Single replacements in a nanobody against a tetratricopeptide repeat protein

The target was a tetratricopeptide repeat protein from Gammaproteobacteria, or possibly one domain of it.

Target sequence: MKKVLILALAIVLSGCASQVQKGAITLAYSNFEDRDYEDTLIYINQAENAKETSAELKAELTYLKARTYEKMGKYSDAKALYGYLVEQHPQSQYSYLAKEKLENRL

Starting nanobody, numbered sequentially along the chain: QVQLVESGGGLVQAGDSLRLSCAASGRTFGIDSLGWFRQAPGKERERVASIKYNGGKTDYADSVKGRFTISRDNAKRTLYLQMNTLKPEDTAVYYCAALLLIGLEYWGQGTQVTVSS

In silico complex, binder last:
């Protein structure tokens, strides 16, 4: 059985992708808190694939992904994502946070 | 986003009790902890008490341990600070705060507590 958080698709199509995305985000943060970083990455991917992300949500999920790589000791991957945030999301609060991470030398 | 609104501050006498409330709204995920901070005039803001969002583990500043109790009502999304045996040095603006797992912080507007001797 698949463990994807899916509501009934036949009845509420416009809201189902949104609920799947919301559930994936919740699971990503829950796994991050539990230090289950591989699962964190899986749920971030699911959140991104469930529904088109707004610029704000994309920035948040990218920052969480970078933090997850950092916690895993994958500093080159984390740096790449922090750089992406600074370049592609310059108006986001996550770009400011990413700049601080880069300046403090992972 | 997390929105936080404090209430319950006021003027009391030394030895009195007071209960602060903080109504939370908005985001319900990715929160590490909720807490109470205070700032007296001319002093730096200090942590008073905190509670983990999951698991409910609490922590207190030494100056309030045994006198103050932090608690939550999850159904009402409300954080409390029960302040017993108040002293003049407890006089401050008290702030509710939420710390997200990713490191962002959200703050309320503050509520004044004044303890006269």
């Amino acid at each position: 059985m698949k463990k994807v958080l899916i509501l009934a698709l036949a009845i509420v199509l416009s809201g189902c992708a949104s609920q799947v995305q919301k559930g994936a985000i919740t699971l990503a943060y829950s796994n991050f808190e539990d230090r289950d970083y591989e699962d964190t990455l899986i749920y971030i991917n699911q959140a991104e694939n469930a529904k088109e992300t707004s610029a704000e949500l994309k920035a948040e999920l990218t920052y969480l992904k970078a933090r997850t790589y950092e916690k895993m000791g994958k500093y080159s991957d984390a740096k790449a994502l922090y750089g992406y945030l600074v370049e592609q999301h310059p108006q986001s609060q996550y770009s400011y946070l990413a700049k601080e991470k880069l300046e403090n030398r992972l | 986003q997390v929105q936080l609104v404090e209430s319950g501050g006021g003027l009391v006498q030394a030895g009195d009790s007071l209960r602060l409330s903080c109504a939370a709204s908005g985001r319900t995920f990715g929160i590490d902890s909720l807490g109470w901070f205070r700032q007296a005039p001319g002093k730096e803001r200090e942590r008073v008490a905190s509670i983990k969002y999951n698991g409910g583990k609490t922590d207190y500043a030494d100056s309030v341990k045994g006198r103050f109790t932090i608690s939550r009502d999850n159904a009402k999304r409300t954080l409390y600070l029960q302040m017993n045996t108040l002293k003049p040095e407890d006089t401050a603006v008290y702030y509710c705060a939420a710390l997200l797992l990713i490191g962002l912080e959200y703050w309320g507007q503050g509520t004044q507590v004044t303890v006269s001797s």

The structures and binding effects described here, however plausible, were computed and not measured.

The first trial, Leu101Ile in the nanobody's CDR3, was a predicted regression from the running best, at that point the starting design. Leu101 had rested against Tyr29 and Glu33 of the target, and with isoleucine there the complex could no longer be modelled with confidence. The two side chains are equally large and similarly hydrophobic, but isoleucine branches right next to the backbone, so I suspect this position was sensitive to shape. The leucine stayed.

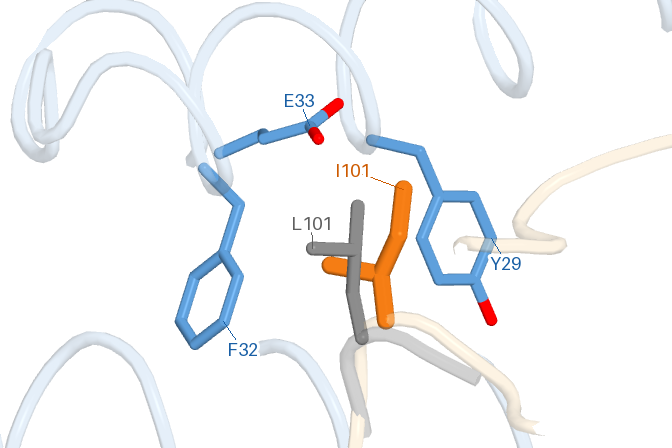
Leu101Ile beside target Tyr29, Phe32 and Glu33, with the old side chain in gray, the new one in orange and target residues in blue. The close-ups each come from a single predicted structure, whose polar contacts are dashed; the description keeps to bonds found in a majority of the models.

The Arg27Gly replacement in CDR1 severely compromised predicted affinity for the target. Arg27 had formed a salt bridge with target Glu60, and the glycine variant had no dependable placement on the target. Glycine removes the positive charge and also loosens the backbone. Losing the charge pair was the obvious explanation, although a more mobile loop may have contributed. Arg27 was kept.

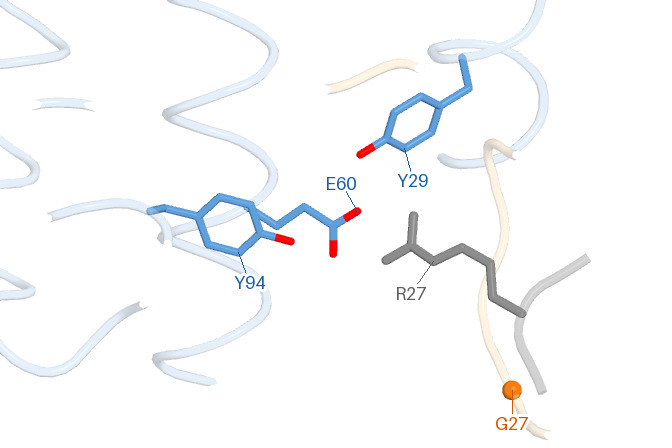
Arg27Gly, laid onto the earlier design's pose, with target Tyr29, Glu60 and Tyr94.

Tyr106Asp, in CDR3, came out as strongly affinity-lowering in the prediction. Tyr106 had only grazed target Gln93, yet the aspartate variant could not be positioned reliably, and so slight a contact does not explain so large a loss. The ring may have supported the conformation of CDR3, or an added negative charge may have been unwelcome near a site with several acidic residues. The tyrosine remained.

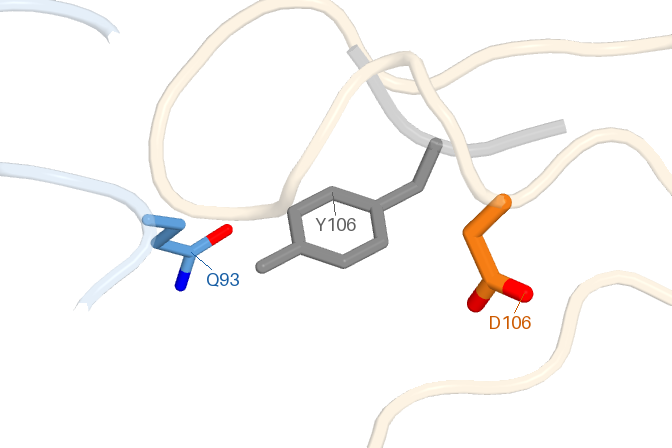
Tyr106Asp, laid onto the earlier design's pose, with target Gln93.

If I had to sum up the prediction for Leu104Tyr, I would say much worse. Leu104, in CDR3, had nestled against Gln93, Tyr94 and Leu97 of the target, while the tyrosine variant left the binding arrangement uncertain. A long, flat ring tipped with a hydroxyl was probably a poor match for a patch that accommodated a compact aliphatic group. The replacement was dropped.

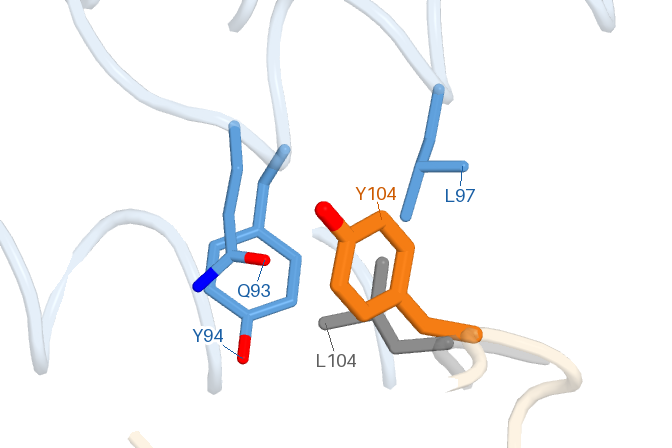
Leu104Tyr with target Gln93, Tyr94 and Leu97.

For Asn54Arg, in CDR2, the predicted strength of binding grew. The asparagine had offered a hydrogen bond to target Glu33. The arginine lay along that glutamate, formed salt bridges with it and with target Asp34, and hydrogen-bonded to both the side chain and the backbone of target Ser30. A long, positively charged side chain suits neighbouring carboxylates, since it can reach both where a short, neutral amide cannot. That seemed the likely source of the gain, and this variant became the running best.

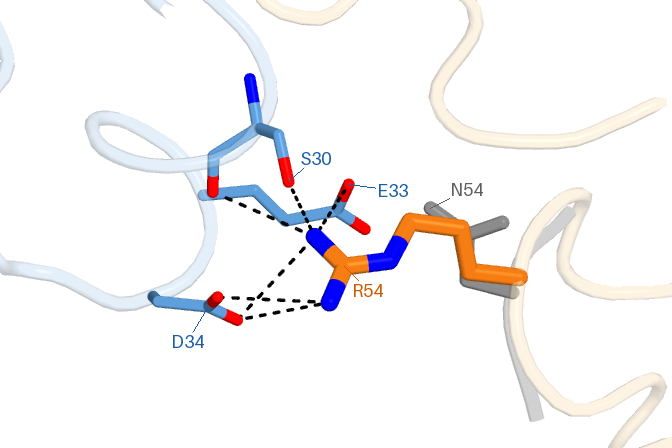
Asn54Arg with target Ser30, Glu33 and Asp34.

Leu101Phe, made on the design now carrying Arg54, was a large predicted step back from the running best. The leucine's contacts with target Tyr29 and Glu33 gave way to a complex too uncertain to interpret. One might have expected an aromatic ring to pair well with the target's tyrosine. Taken with the isoleucine result, however, this suggested that hydrophobicity was not enough and that the leucine's outline mattered. Leu101 was retained.

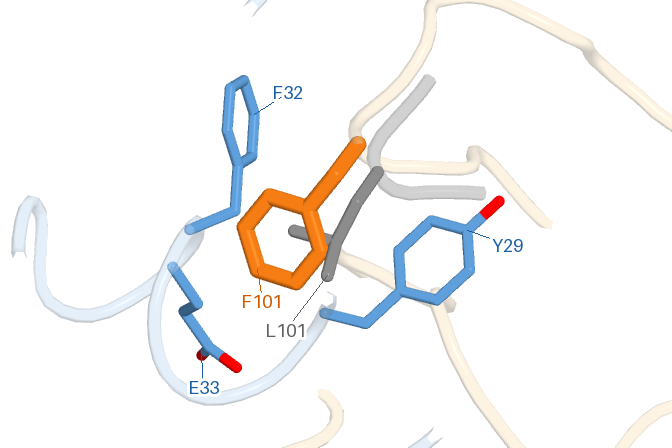
Leu101Phe with target Tyr29, Phe32 and Glu33.

The Phe29Tyr replacement in CDR1 boosted predicted affinity. The nanobody's Phe29 had sat against Ile25 and Tyr29 of the target, and the new tyrosine kept the same partners, so the contacts alone did not account for the improvement. The ring was preserved, and its added hydroxyl may have been more comfortable at a partly exposed edge of the interface. The running best now carried Asn54Arg + Phe29Tyr.

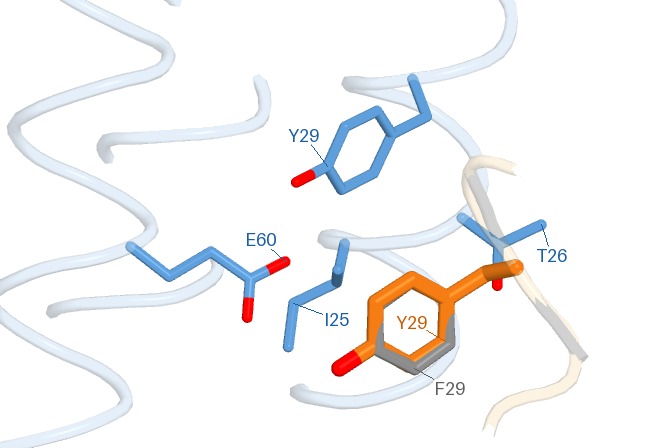
Phe29Tyr in the nanobody, with target Ile25, Thr26, Tyr29 and Glu60.

Tyr29Arg, at the same nanobody position, was predicted to be affinity-lowering. The arginine still touched the target's Tyr29 and gained a salt bridge to target Glu60, but it gave up the contact with target Ile25. CDR3 also changed its contacts, with Leu101 picking up target Phe32 and Ile102 losing target Tyr29. I inferred that the broad packing surface shared by phenylalanine and tyrosine was worth more here than another charge pair with a glutamate that Arg27 already served. The tyrosine stayed.

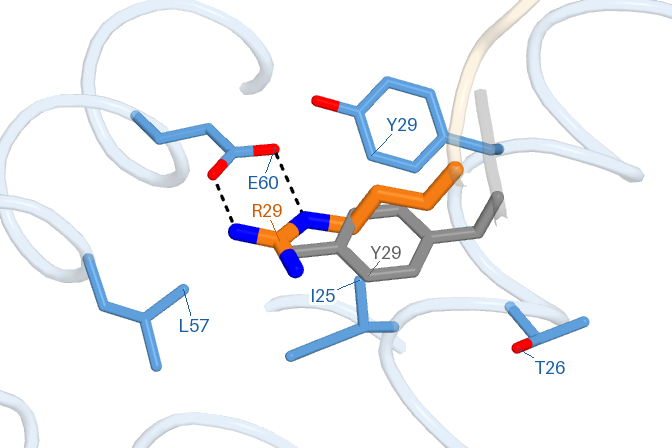
Tyr29Arg in the nanobody, with target Ile25, Thr26, Tyr29, Leu57 and Glu60.

The short verdict on Leu104Glu was far worse, as predicted binding went. The glutamate remained against target Gln93 and made a hydrogen bond to it, but the leucine's contacts with target Tyr94 and Leu97 disappeared. A carboxylate is costly to strip of water and has little to offer a nonpolar surface. The new hydrogen bond apparently fell well short of paying for the lost packing, and Leu104 was kept.

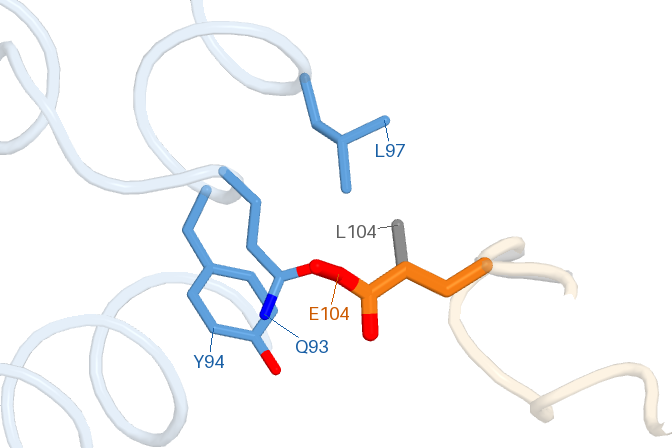
Leu104Glu with target Gln93, Tyr94 and Leu97.

With Gly103Ala, in CDR3, the modelled strength of binding shrank. The glycine had been in marginal contact with target Arg67, and the alanine made no persistent contact with the target, which explained little. Glycine can adopt backbone angles that are unfavourable for other residues. Sitting between Ile102 and Leu104, it may have let the loop turn so that both neighbours met the target. The glycine was retained.

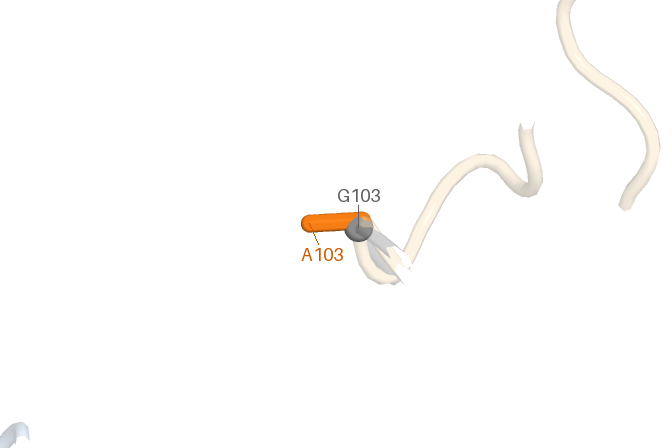
Gly103Ala, with no target residue near enough to be drawn.

Asp32Glu, in CDR1, brought essentially no predicted change from the running best. The nanobody's Asp32 had lain close to target Glu33, a pairing of like charges, whereas the longer glutamate had no lasting contact with the target. Either the repulsion was mild or relieving it was offset by some other cost. With nothing gained, the running best kept its aspartate.

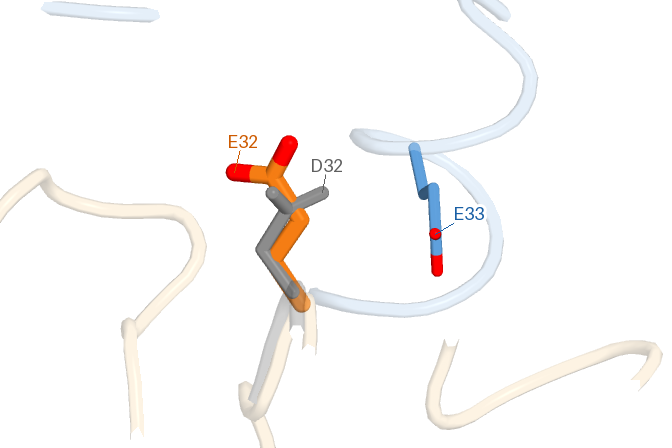
Asp32Glu with target Glu33.

The Leu101Pro replacement badly weakened predicted affinity. Where leucine had lain against target Tyr29 and Glu33, proline yielded no trustworthy model of the complex. It has less reach than leucine, lacks a backbone amide hydrogen and restricts the main chain, so it could have disturbed both the local fit and the path of CDR3. It was not carried forward.

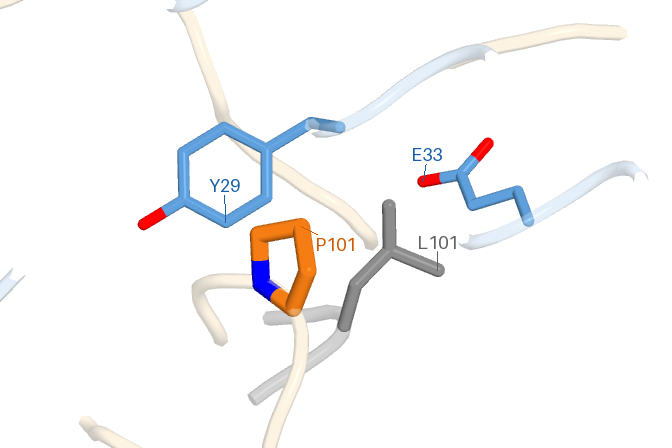
Leu101Pro with target Tyr29 and Glu33.

Leu101Tyr was computed to be sharply affinity-lowering. Once again the contacts with target Tyr29 and Glu33 were replaced by an unresolved binding arrangement. A hydroxyl might in principle have hydrogen-bonded to the glutamate, but it did not rescue an aromatic ring at this position. Isoleucine, phenylalanine, proline and tyrosine had now all fallen short, which pointed to a specific preference for the size and branching of leucine. The running best was unchanged.

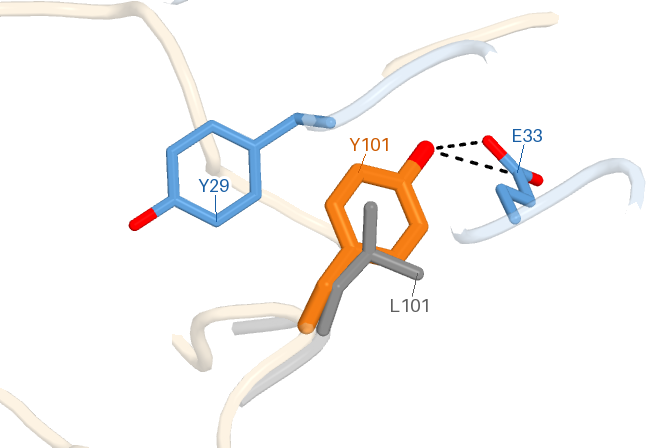
Leu101Tyr with target Tyr29 and Glu33.

In a word, the prediction for Leu104Ser was worse. Serine merely brushed target Gln93, Tyr94 and Leu97, which the leucine had engaged closely. Nanobody Tyr106 gained a hydrogen bond to target Gln93, but that did not make up the difference. The small polar side chain presumably left the patch poorly covered, though it cost less than glutamate or tyrosine had. The leucine stayed.

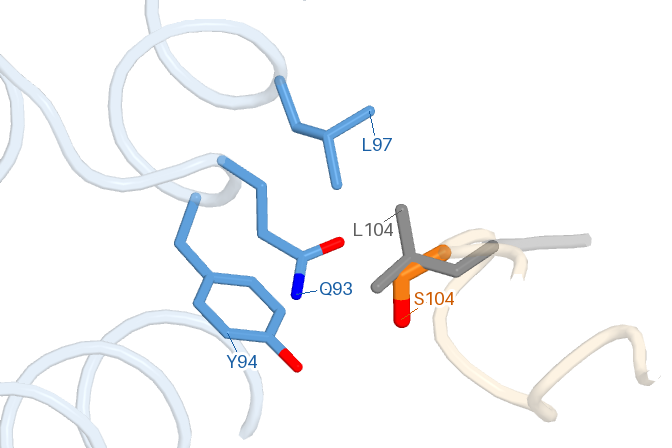
Leu104Ser with target Gln93, Tyr94 and Leu97.

For Leu104Phe, the expected strength of binding fell. Phenylalanine met the same target residues as leucine, namely Gln93, Tyr94 and Leu97, so the identity of its partners did not explain the decline. A rigid ring may simply have fitted them less snugly. The penalty was milder than for tyrosine, hinting that the hydroxyl had added a cost of its own, although the two were tried on different backgrounds. Leu104 again remained.

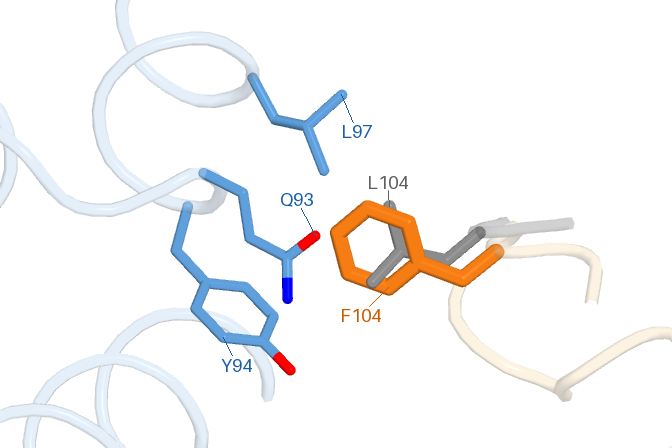
Leu104Phe with target Gln93, Tyr94 and Leu97.

Ile102Leu, in CDR3, was a predicted improvement on the running best. Isoleucine had contacted target Tyr29, Tyr63 and Tyr94, and its backbone had hydrogen-bonded to target Arg67. Leucine kept the tyrosine contacts and also reached target Leu64, while the backbone hydrogen bond was no longer seen. Elsewhere, Gln1 of the nanobody framework gained a hydrogen bond to target Glu56. Moving the branch point one carbon outward probably filled this hydrophobic site better, though the Gln1 contact may have shared in the gain. Leu102 joined Arg54 and Tyr29 in the running best.

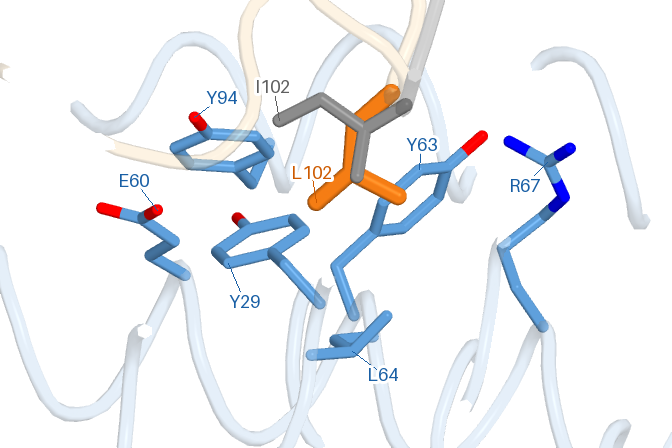
Ile102Leu with target Tyr29, Glu60, Tyr63, Leu64, Arg67 and Tyr94.

The Arg54Pro replacement reduced predicted affinity. In the running best, Arg54 had lain against target Glu33 and formed salt bridges with it and with target Asp34. Proline made only a glancing contact with Glu33. Like the earlier gain over asparagine, this suggested that reach and positive charge were what counted here, although proline may also have constrained CDR2. The arginine was kept.

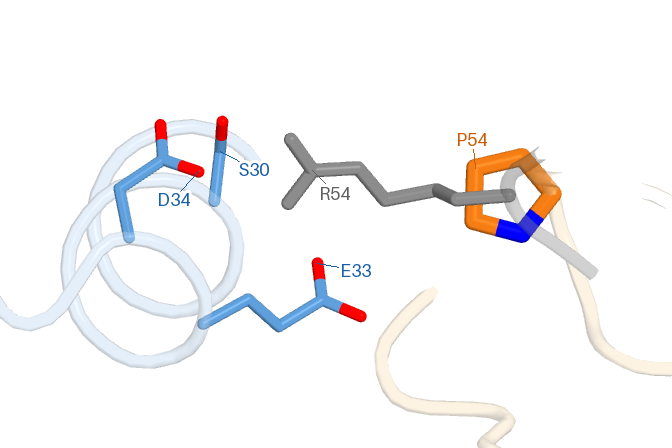
Arg54Pro with target Ser30, Glu33 and Asp34.

Leu104Pro was predicted to be strongly affinity-lowering. Proline held on to target Gln93 but lost target Tyr94 and Leu97, and the effects spread beyond that patch. Nanobody Leu101 and Leu102 both lost contact with target Tyr29, Leu102 now met target Phe32 and Arg67, and the hydrogen bond from Gln1 to target Glu56 disappeared. This looked like a reseating of the loop, plausibly forced by proline's restricted backbone. The replacement was discarded.

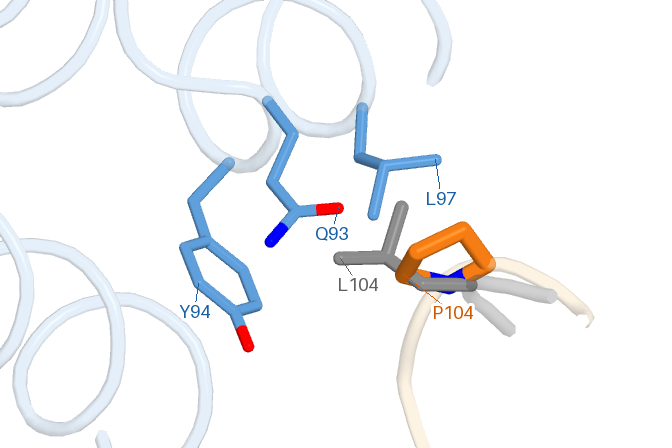
Leu104Pro with target Gln93, Tyr94 and Leu97.

The best design overall carried Phe29Tyr + Asn54Arg + Ile102Leu. It was predicted to bind far better than the starting nanobody, and its interface was modelled with confidence.

Final sequence: QVQLVESGGGLVQAGDSLRLSCAASGRTYGIDSLGWFRQAPGKERERVASIKYRGGKTDYADSVKGRFTISRDNAKRTLYLQMNTLKPEDTAVYYCAALLLLGLEYWGQGTQVTVSS

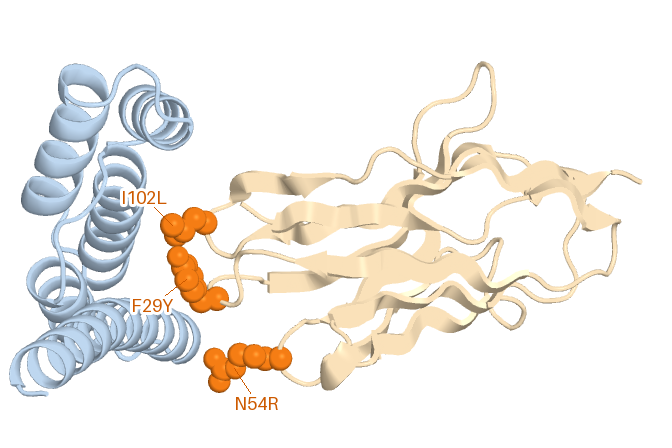
The whole final complex, with the target in pale blue, the nanobody in pale orange and the side chains that differ from the start as orange spheres.

On this helical surface, the predictions favored closely fitted hydrophobic side chains supported by positive charges. CDR3 did best with leucine at 101 against target Tyr29 and Glu33, at 102 against target Tyr29, Tyr63, Leu64 and Tyr94, and at 104 against target Gln93, Tyr94 and Leu97. Nanobody position 29 preferred an aromatic ring, with tyrosine the best of those tried, lying in the final model against target Ile25, Thr26 and Tyr29. Arginine was favored at 27 to pair with target Glu60, and at 54 to pair with target Glu33 and Asp34. Gly103 and Tyr106 appeared worth preserving despite their slight contacts, while position 32 accepted either acidic residue.

The predictions argued against aromatic rings or proline at 101 and 104, isoleucine at 101, a small polar residue at 104, and a negative charge at 104 or 106. They also disfavored trading hydrophobic packing for a new salt bridge or hydrogen bond, an exchange that lost ground at both 29 and 104.